How does a binder grip a surface of β-strands, where backbone groups that need hydrogen bonds lie beside both greasy and charged side chains? That is the problem posed by this site on a BIG2 domain-containing protein from Clostridium.

Target sequence: MDISFYSGDSRNLVISVTDENNNAINLNSATIKWVLIDNKDSAILSKEVGNGIKITNPTSGQFTISVLAQDTKNLEGNYKHMARVTTSSGESSIVLTGSINIMKSLI

Starting nanobody: QVQLQESGGGLVQPGGSLRLSCAASGDVSSIKLMGWYRQSPGKQRELVATINRNGLKVHVYSVKGRFTISRENAKNAWYLQMNSLKPEDTGVYYCHALSDSGRQSWGQGTQVTVSS

All structures and binding effects here are computed, not measured. Numbering is sequential along each chain rather than by an antibody scheme. Replacements are always in the binder, whose variable loops are CDR1, CDR2 and CDR3.

## L33Y+K57I+H59L

What does L33Y+K57I+H59L do to the starting design? Leu33 in CDR1 rests on target Val95, Leu96 and Thr97. In CDR2, Lys57 and His59 pair backbones with target Thr18 and Ser16, and the lysine also hydrogen-bonds to target Glu20 and Asn22.

Predicted binding is much weaker, and no reliable bound arrangement emerges. Lost polar bonds or crowding at position 33 could be responsible.

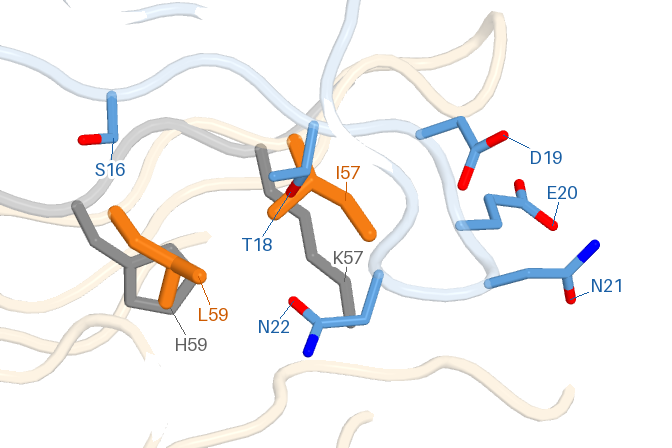
K57I+H59L near target Ser16, Thr18, Glu20 and Asn22, with old side chains gray, new ones orange and target residues blue. Dashes in these pictures mark polar contacts in a single prediction; the text counts only contacts that most of the models share.

## L33K+L98E

Can charges stand in for two leucines, as in L33K+L98E? Leu33 lies along target Val95 to Thr97, and Leu98 in CDR3 meets the same threonine.

The pair is expected to hurt badly. The complex is left uncertain, perhaps because burying charges costs too much.

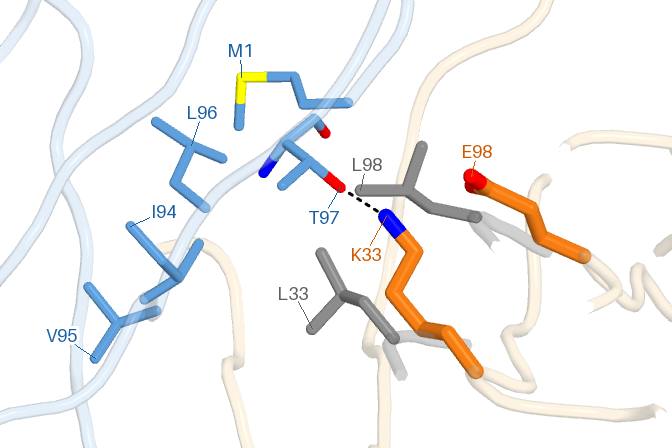
L33K+L98E beside target Ile94 to Thr97.

## V58A+Q104W

What if V58A+Q104W shrinks one side chain and enlarges another? Val58 in CDR2 touches target Ile15 and Val95, while Gln104 in CDR3 grazes target Lys80 and Ser99.

The modelled interaction gets stronger, and this mutant becomes the running best. Ala58 retains target Val95, and Trp104 lies against target Lys80, Gly98 and Ser99. Binder Leu33 gains target Ile94, while binder Leu98 loosens. The broad indole ring plausibly supplies the gain, though neither replacement is tested alone.

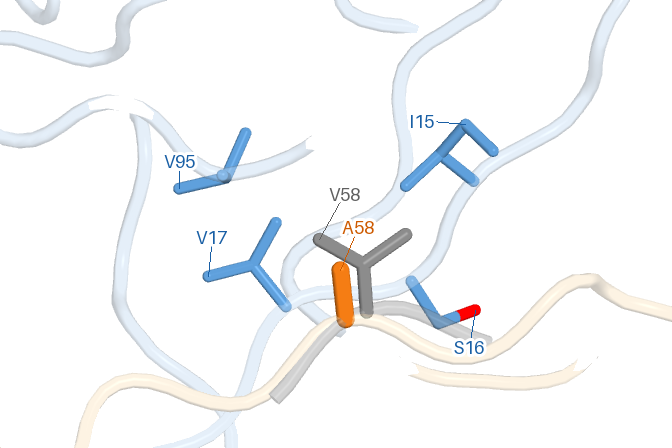
V58A with target Ile15 and Val95.

## L98Y

How does L98Y fare, given that Leu98 now only brushes target Thr97?

Predicted binding is much stronger, and the replacement is carried forward. Tyr98 presses against target Met82 and Thr97, although binder Leu33 loses its contact with that threonine. The longer aromatic side chain probably covers surface that leucine cannot reach.

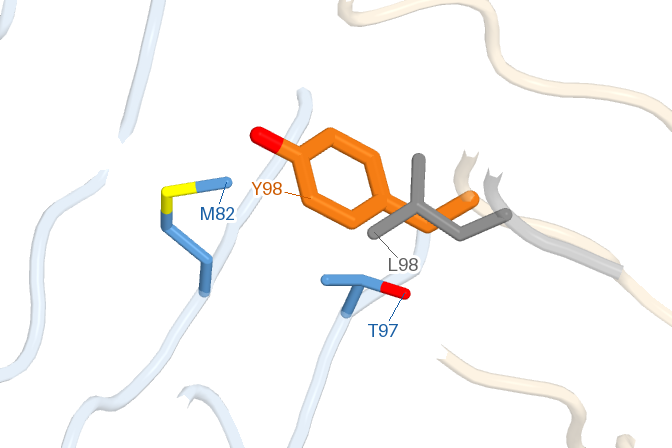
L98Y beside target Met82 and Thr97.

## T50S+L56I+Y98K

What follows from T50S+L56I+Y98K? In CDR2, Thr50 hydrogen-bonds to the backbone of target Val95 and Leu56 touches target Ile25. Binder Tyr98 covers target Met82 and Thr97.

The modelled interaction gets far weaker, with no dependable placement. Exchanging the useful ring for a charge is a likely cause, but the two subtler replacements may contribute.

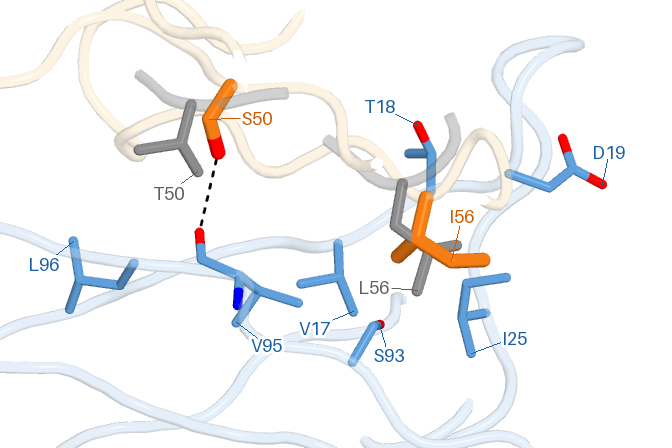
T50S+L56I near target Ile25, Val95 and Leu96.

## L33Y+N52D+H96I

How does the target respond to L33Y+N52D+H96I? Leu33 contacts target Ile94 to Leu96. Asn52 in CDR2 hydrogen-bonds to target Ser93 and the Ile94 backbone, and His96 in CDR3 to target Thr97.

This combination is expected to hurt greatly, and its contacts cannot be assigned. Isoleucine lacks histidine's hydrogen-bonding groups and aspartate lacks asparagine's donor, so target groups may go unsatisfied.

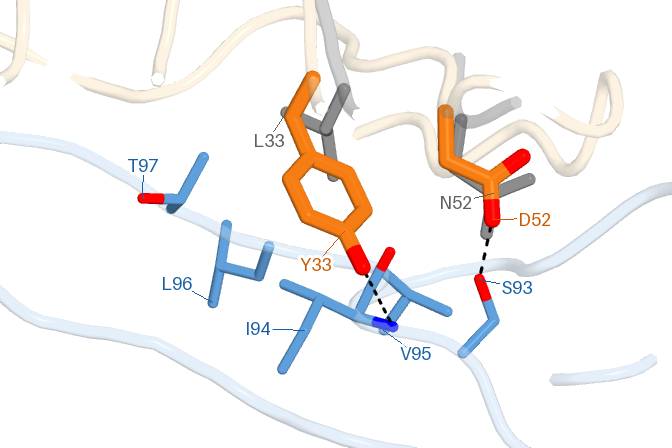
L33Y+N52D along target Ser93 to Thr97.

## K32L+M34V+S99D

What does K32L+M34V+S99D change? Lys32 and Met34 in CDR1 and Ser99 in CDR3 make no lasting contact with the target.

Predicted binding is stronger, so all three replacements join the running best. The new residues make no lasting contact either, though binder Leu56 gains packing against target Val95. An effect on loop shape is possible, but direct contacts do not explain the result.

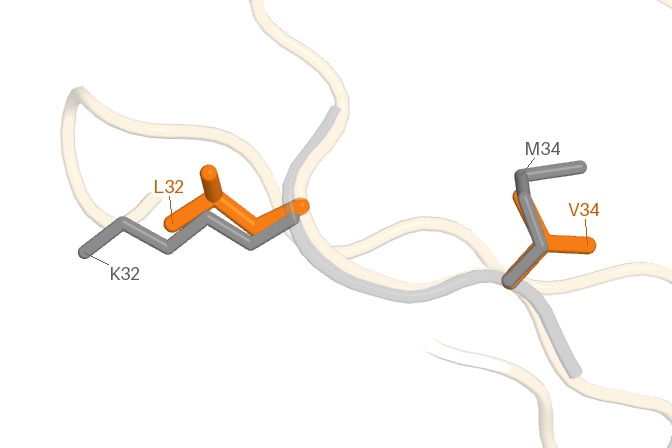
K32L+M34V, with no target residue close enough to draw.

## L56G+K57H

What happens to CDR2 with L56G+K57H? Leu56 nestles against target Ile25 and Val95, while Lys57 bonds to target Thr18, Glu20 and Asn22.

The modelled interaction gets much weaker, and the binder's position becomes uncertain. Glycine removes a greasy side chain and histidine has less reach than lysine, which may loosen two adjacent holds.

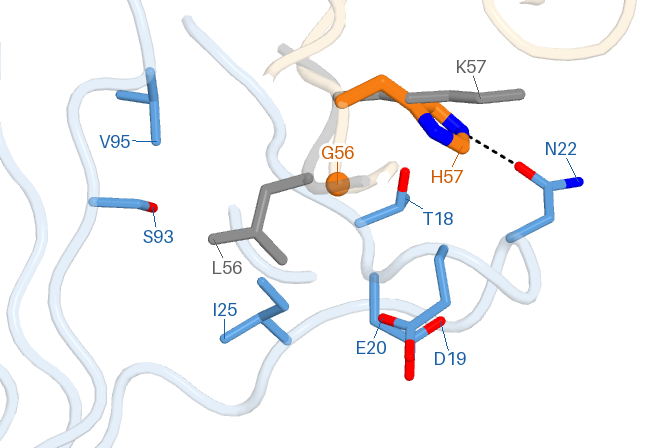
L56G+K57H near target Glu20, Asn22, Ile25 and Val95.

## S101Y

Does adding a ring through S101Y matter? Ser101 in CDR3 has no regular partner on the target.

Predicted binding is essentially unchanged, and the running best keeps serine. Tyr101 finds no partner either, presumably because it sits too far from the surface.

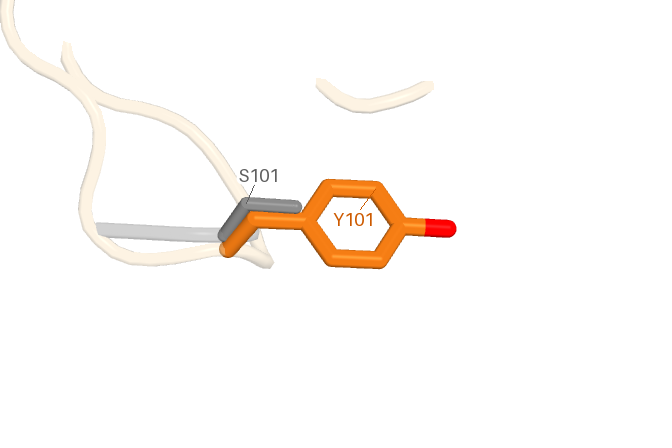
S101Y, with no target residue near enough to show.

## L56S+W104D

Can polar groups substitute for packing in L56S+W104D? Leu56 touches target Ile25 and Val95, and Trp104 now spans target Lys80, Met82, Thr97 and Gly98.

The exchange is expected to hurt severely. Asp104 forms a salt bridge with target Lys80, as binder Gly102 gains a backbone bond to it. However, Ser56 only skims the surface, and the binder's framework Tyr37 loses contacts with target Thr97 and Gly98. The new polar bonds apparently cannot repay the lost packing.

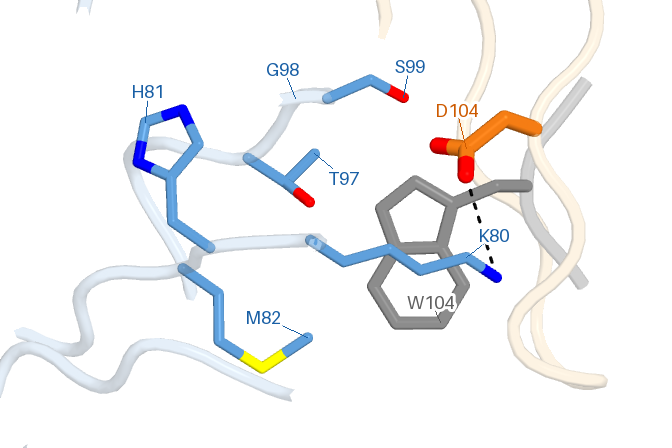
W104D among target Lys80, Met82, Thr97 and Gly98.

## T50I+H96S+W104S

What comes of T50I+H96S+W104S? Thr50 bonds to the target's Val95 backbone and touches its Leu96. Binder His96 and Trp104 both lie over target Thr97 and Gly98, the histidine adding a hydrogen bond.

Predicted binding is far weaker, without a trustworthy complex. Isoleucine has no hydroxyl to offer the backbone, and two serines probably leave gaps where the rings sit.

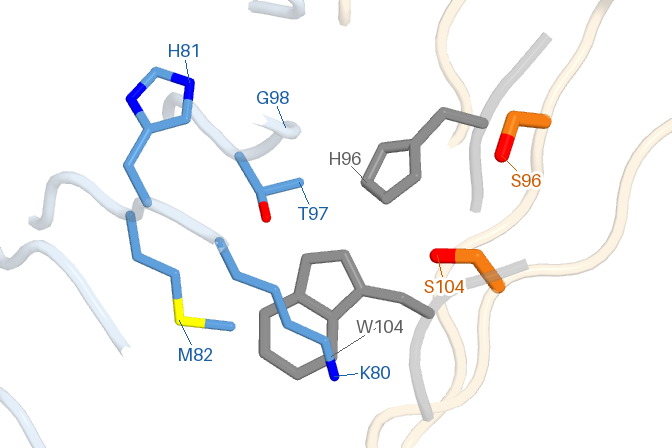
H96S+W104S near target Lys80, Met82, Thr97 and Gly98.

## T50P+K57V+Y98S

Where does T50P+K57V+Y98S lead? Thr50 holds target Val95 and Leu96, Lys57 holds target Thr18, Glu20 and Asn22, and Tyr98 holds target Met82 and Thr97.

The modelled interaction gets much weaker, and no clear binding geometry appears. Proline may distort its strand, while the other replacements remove a long polar side chain and a useful ring.

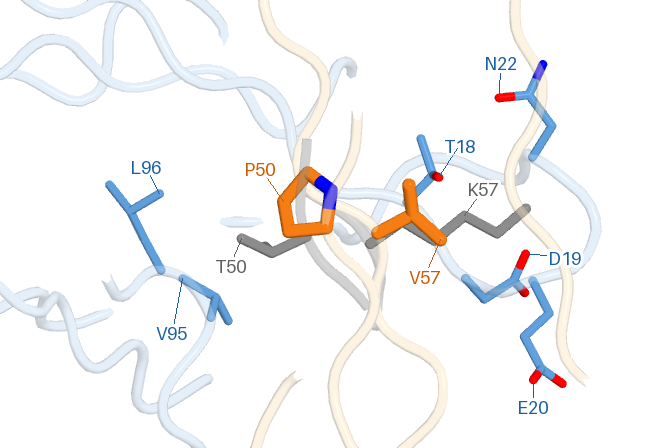
T50P+K57V with target Thr18, Glu20, Val95 and Leu96.

## G55H+H59S

What if G55H+H59S moves a histidine along CDR2? Gly55 and His59 pair backbones with target Glu20 and Ser16, respectively.

Predicted binding is weaker. Both backbone bonds survive, and His55 adds packing and a hydrogen bond to target Glu20. That glutamate, however, loses its contact with binder Ile51 and its salt bridge with binder Arg71, suggesting that histidine displaces better partners.

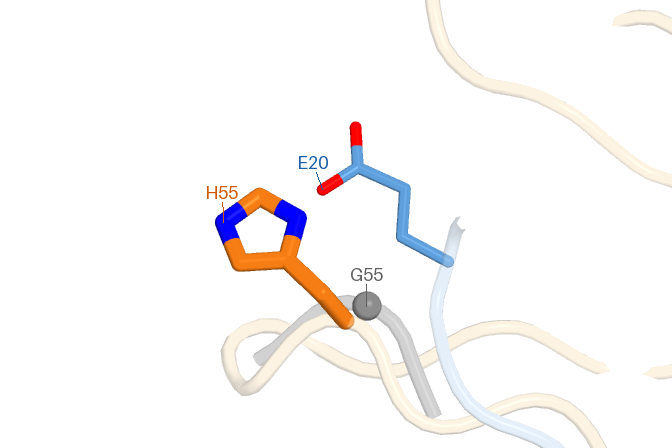
G55H beside target Glu20.

## L56Y+K57Y+A58Y

How do three consecutive tyrosines, L56Y+K57Y+A58Y, behave? Leu56 meets target Ile25 and Val95, Lys57 bonds around target Glu20, and Ala58 lightly touches target Ile15, Ser16 and Val95.

They are expected to hurt greatly, leaving no reliable fit. Three large rings may crowd a segment that runs close enough to the target to pair backbones.

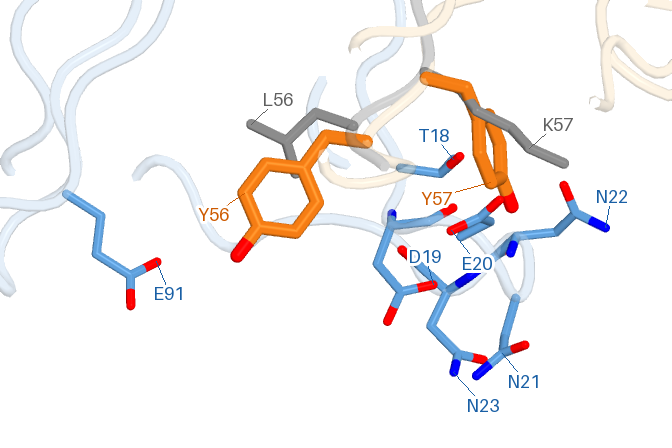
L56Y+K57Y laid onto the earlier design's pose, near target Thr18 to Asn23 and Glu91.

## N52D+N54H+H96Y

What is the effect of N52D+N54H+H96Y? Asn52 bonds to target Ser93 and Ile94, its CDR2 neighbour Asn54 grazes that serine, and His96 engages target Thr97 and Gly98.

The modelled interaction gets far weaker. Asp52 keeps target Ser93 but loses the Ile94 backbone bond, His54 brushes target Glu20, and Tyr96 holds target Thr97 without Gly98. Binder Tyr37 also loses contacts there. These losses seem to outweigh new contacts from binder Gln44 and Leu56.

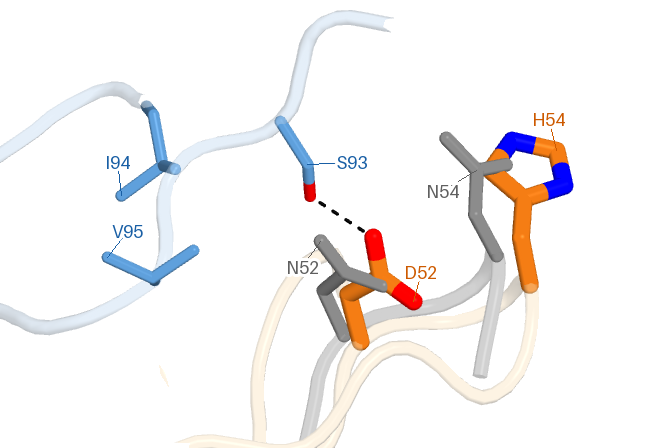
N52D+N54H near target Ser93, Ile94 and Val95.

## G102K+W104F

What does G102K+W104F do in CDR3? Gly102 has no persistent contact, while Trp104 covers target Lys80, Met82, Thr97 and Gly98.

The pair is expected to help and enters the running best. Phe104 keeps those partners except Met82, and Lys102 only grazes target Lys80. A smaller ring seems sufficient, but the contacts do not explain the gain.

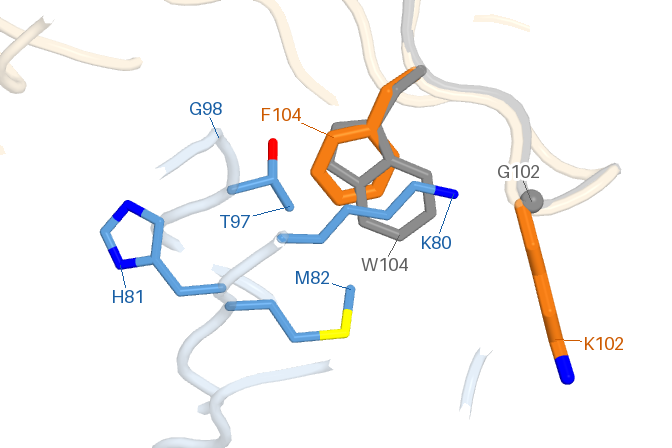
G102K+W104F near target Lys80, Met82, Thr97 and Gly98.

## What does this target want?

The best design overall carries K32L+M34V+V58A+L98Y+S99D+G102K+Q104F, and its predicted binding is much stronger than the starting nanobody's, with a confidently modelled interface.

Final sequence: QVQLQESGGGLVQPGGSLRLSCAASGDVSSILLVGWYRQSPGKQRELVATINRNGLKAHVYSVKGRFTISRENAKNAWYLQMNSLKPEDTGVYYCHAYDDSKRFSWGQGTQVTVSS

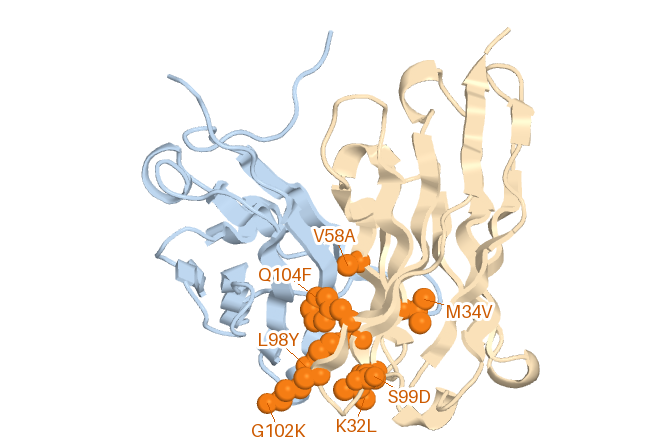
The final complex, with the target pale blue, the binder pale orange and side chains that differ from the start as orange spheres.

The predictions favor aromatic rings at binder positions 98 and 104, over the target patch formed by Lys80, Met82, Thr97 and Gly98. Tyr98 has the clearest support, as the only gain tested alone, while phenylalanine or tryptophan suits position 104. Binder Tyr37 and His96 add hydrogen bonds nearby.

They also favor keeping the binder's Leu33 and Leu56 for nonpolar packing, Thr50 and Asn52 for bonds to target backbone, and Lys57 and Arg71 around target Glu20, with a small Gly55 beside them. Binder positions 57, 59 and 61 pair backbones with a target strand.

The models disfavor charged or tiny residues at the packing positions, bulky additions across binder positions 55 to 58, and new polar bonds bought at the cost of existing contacts. These cautions come from combined replacements, so each position's share remains uncertain.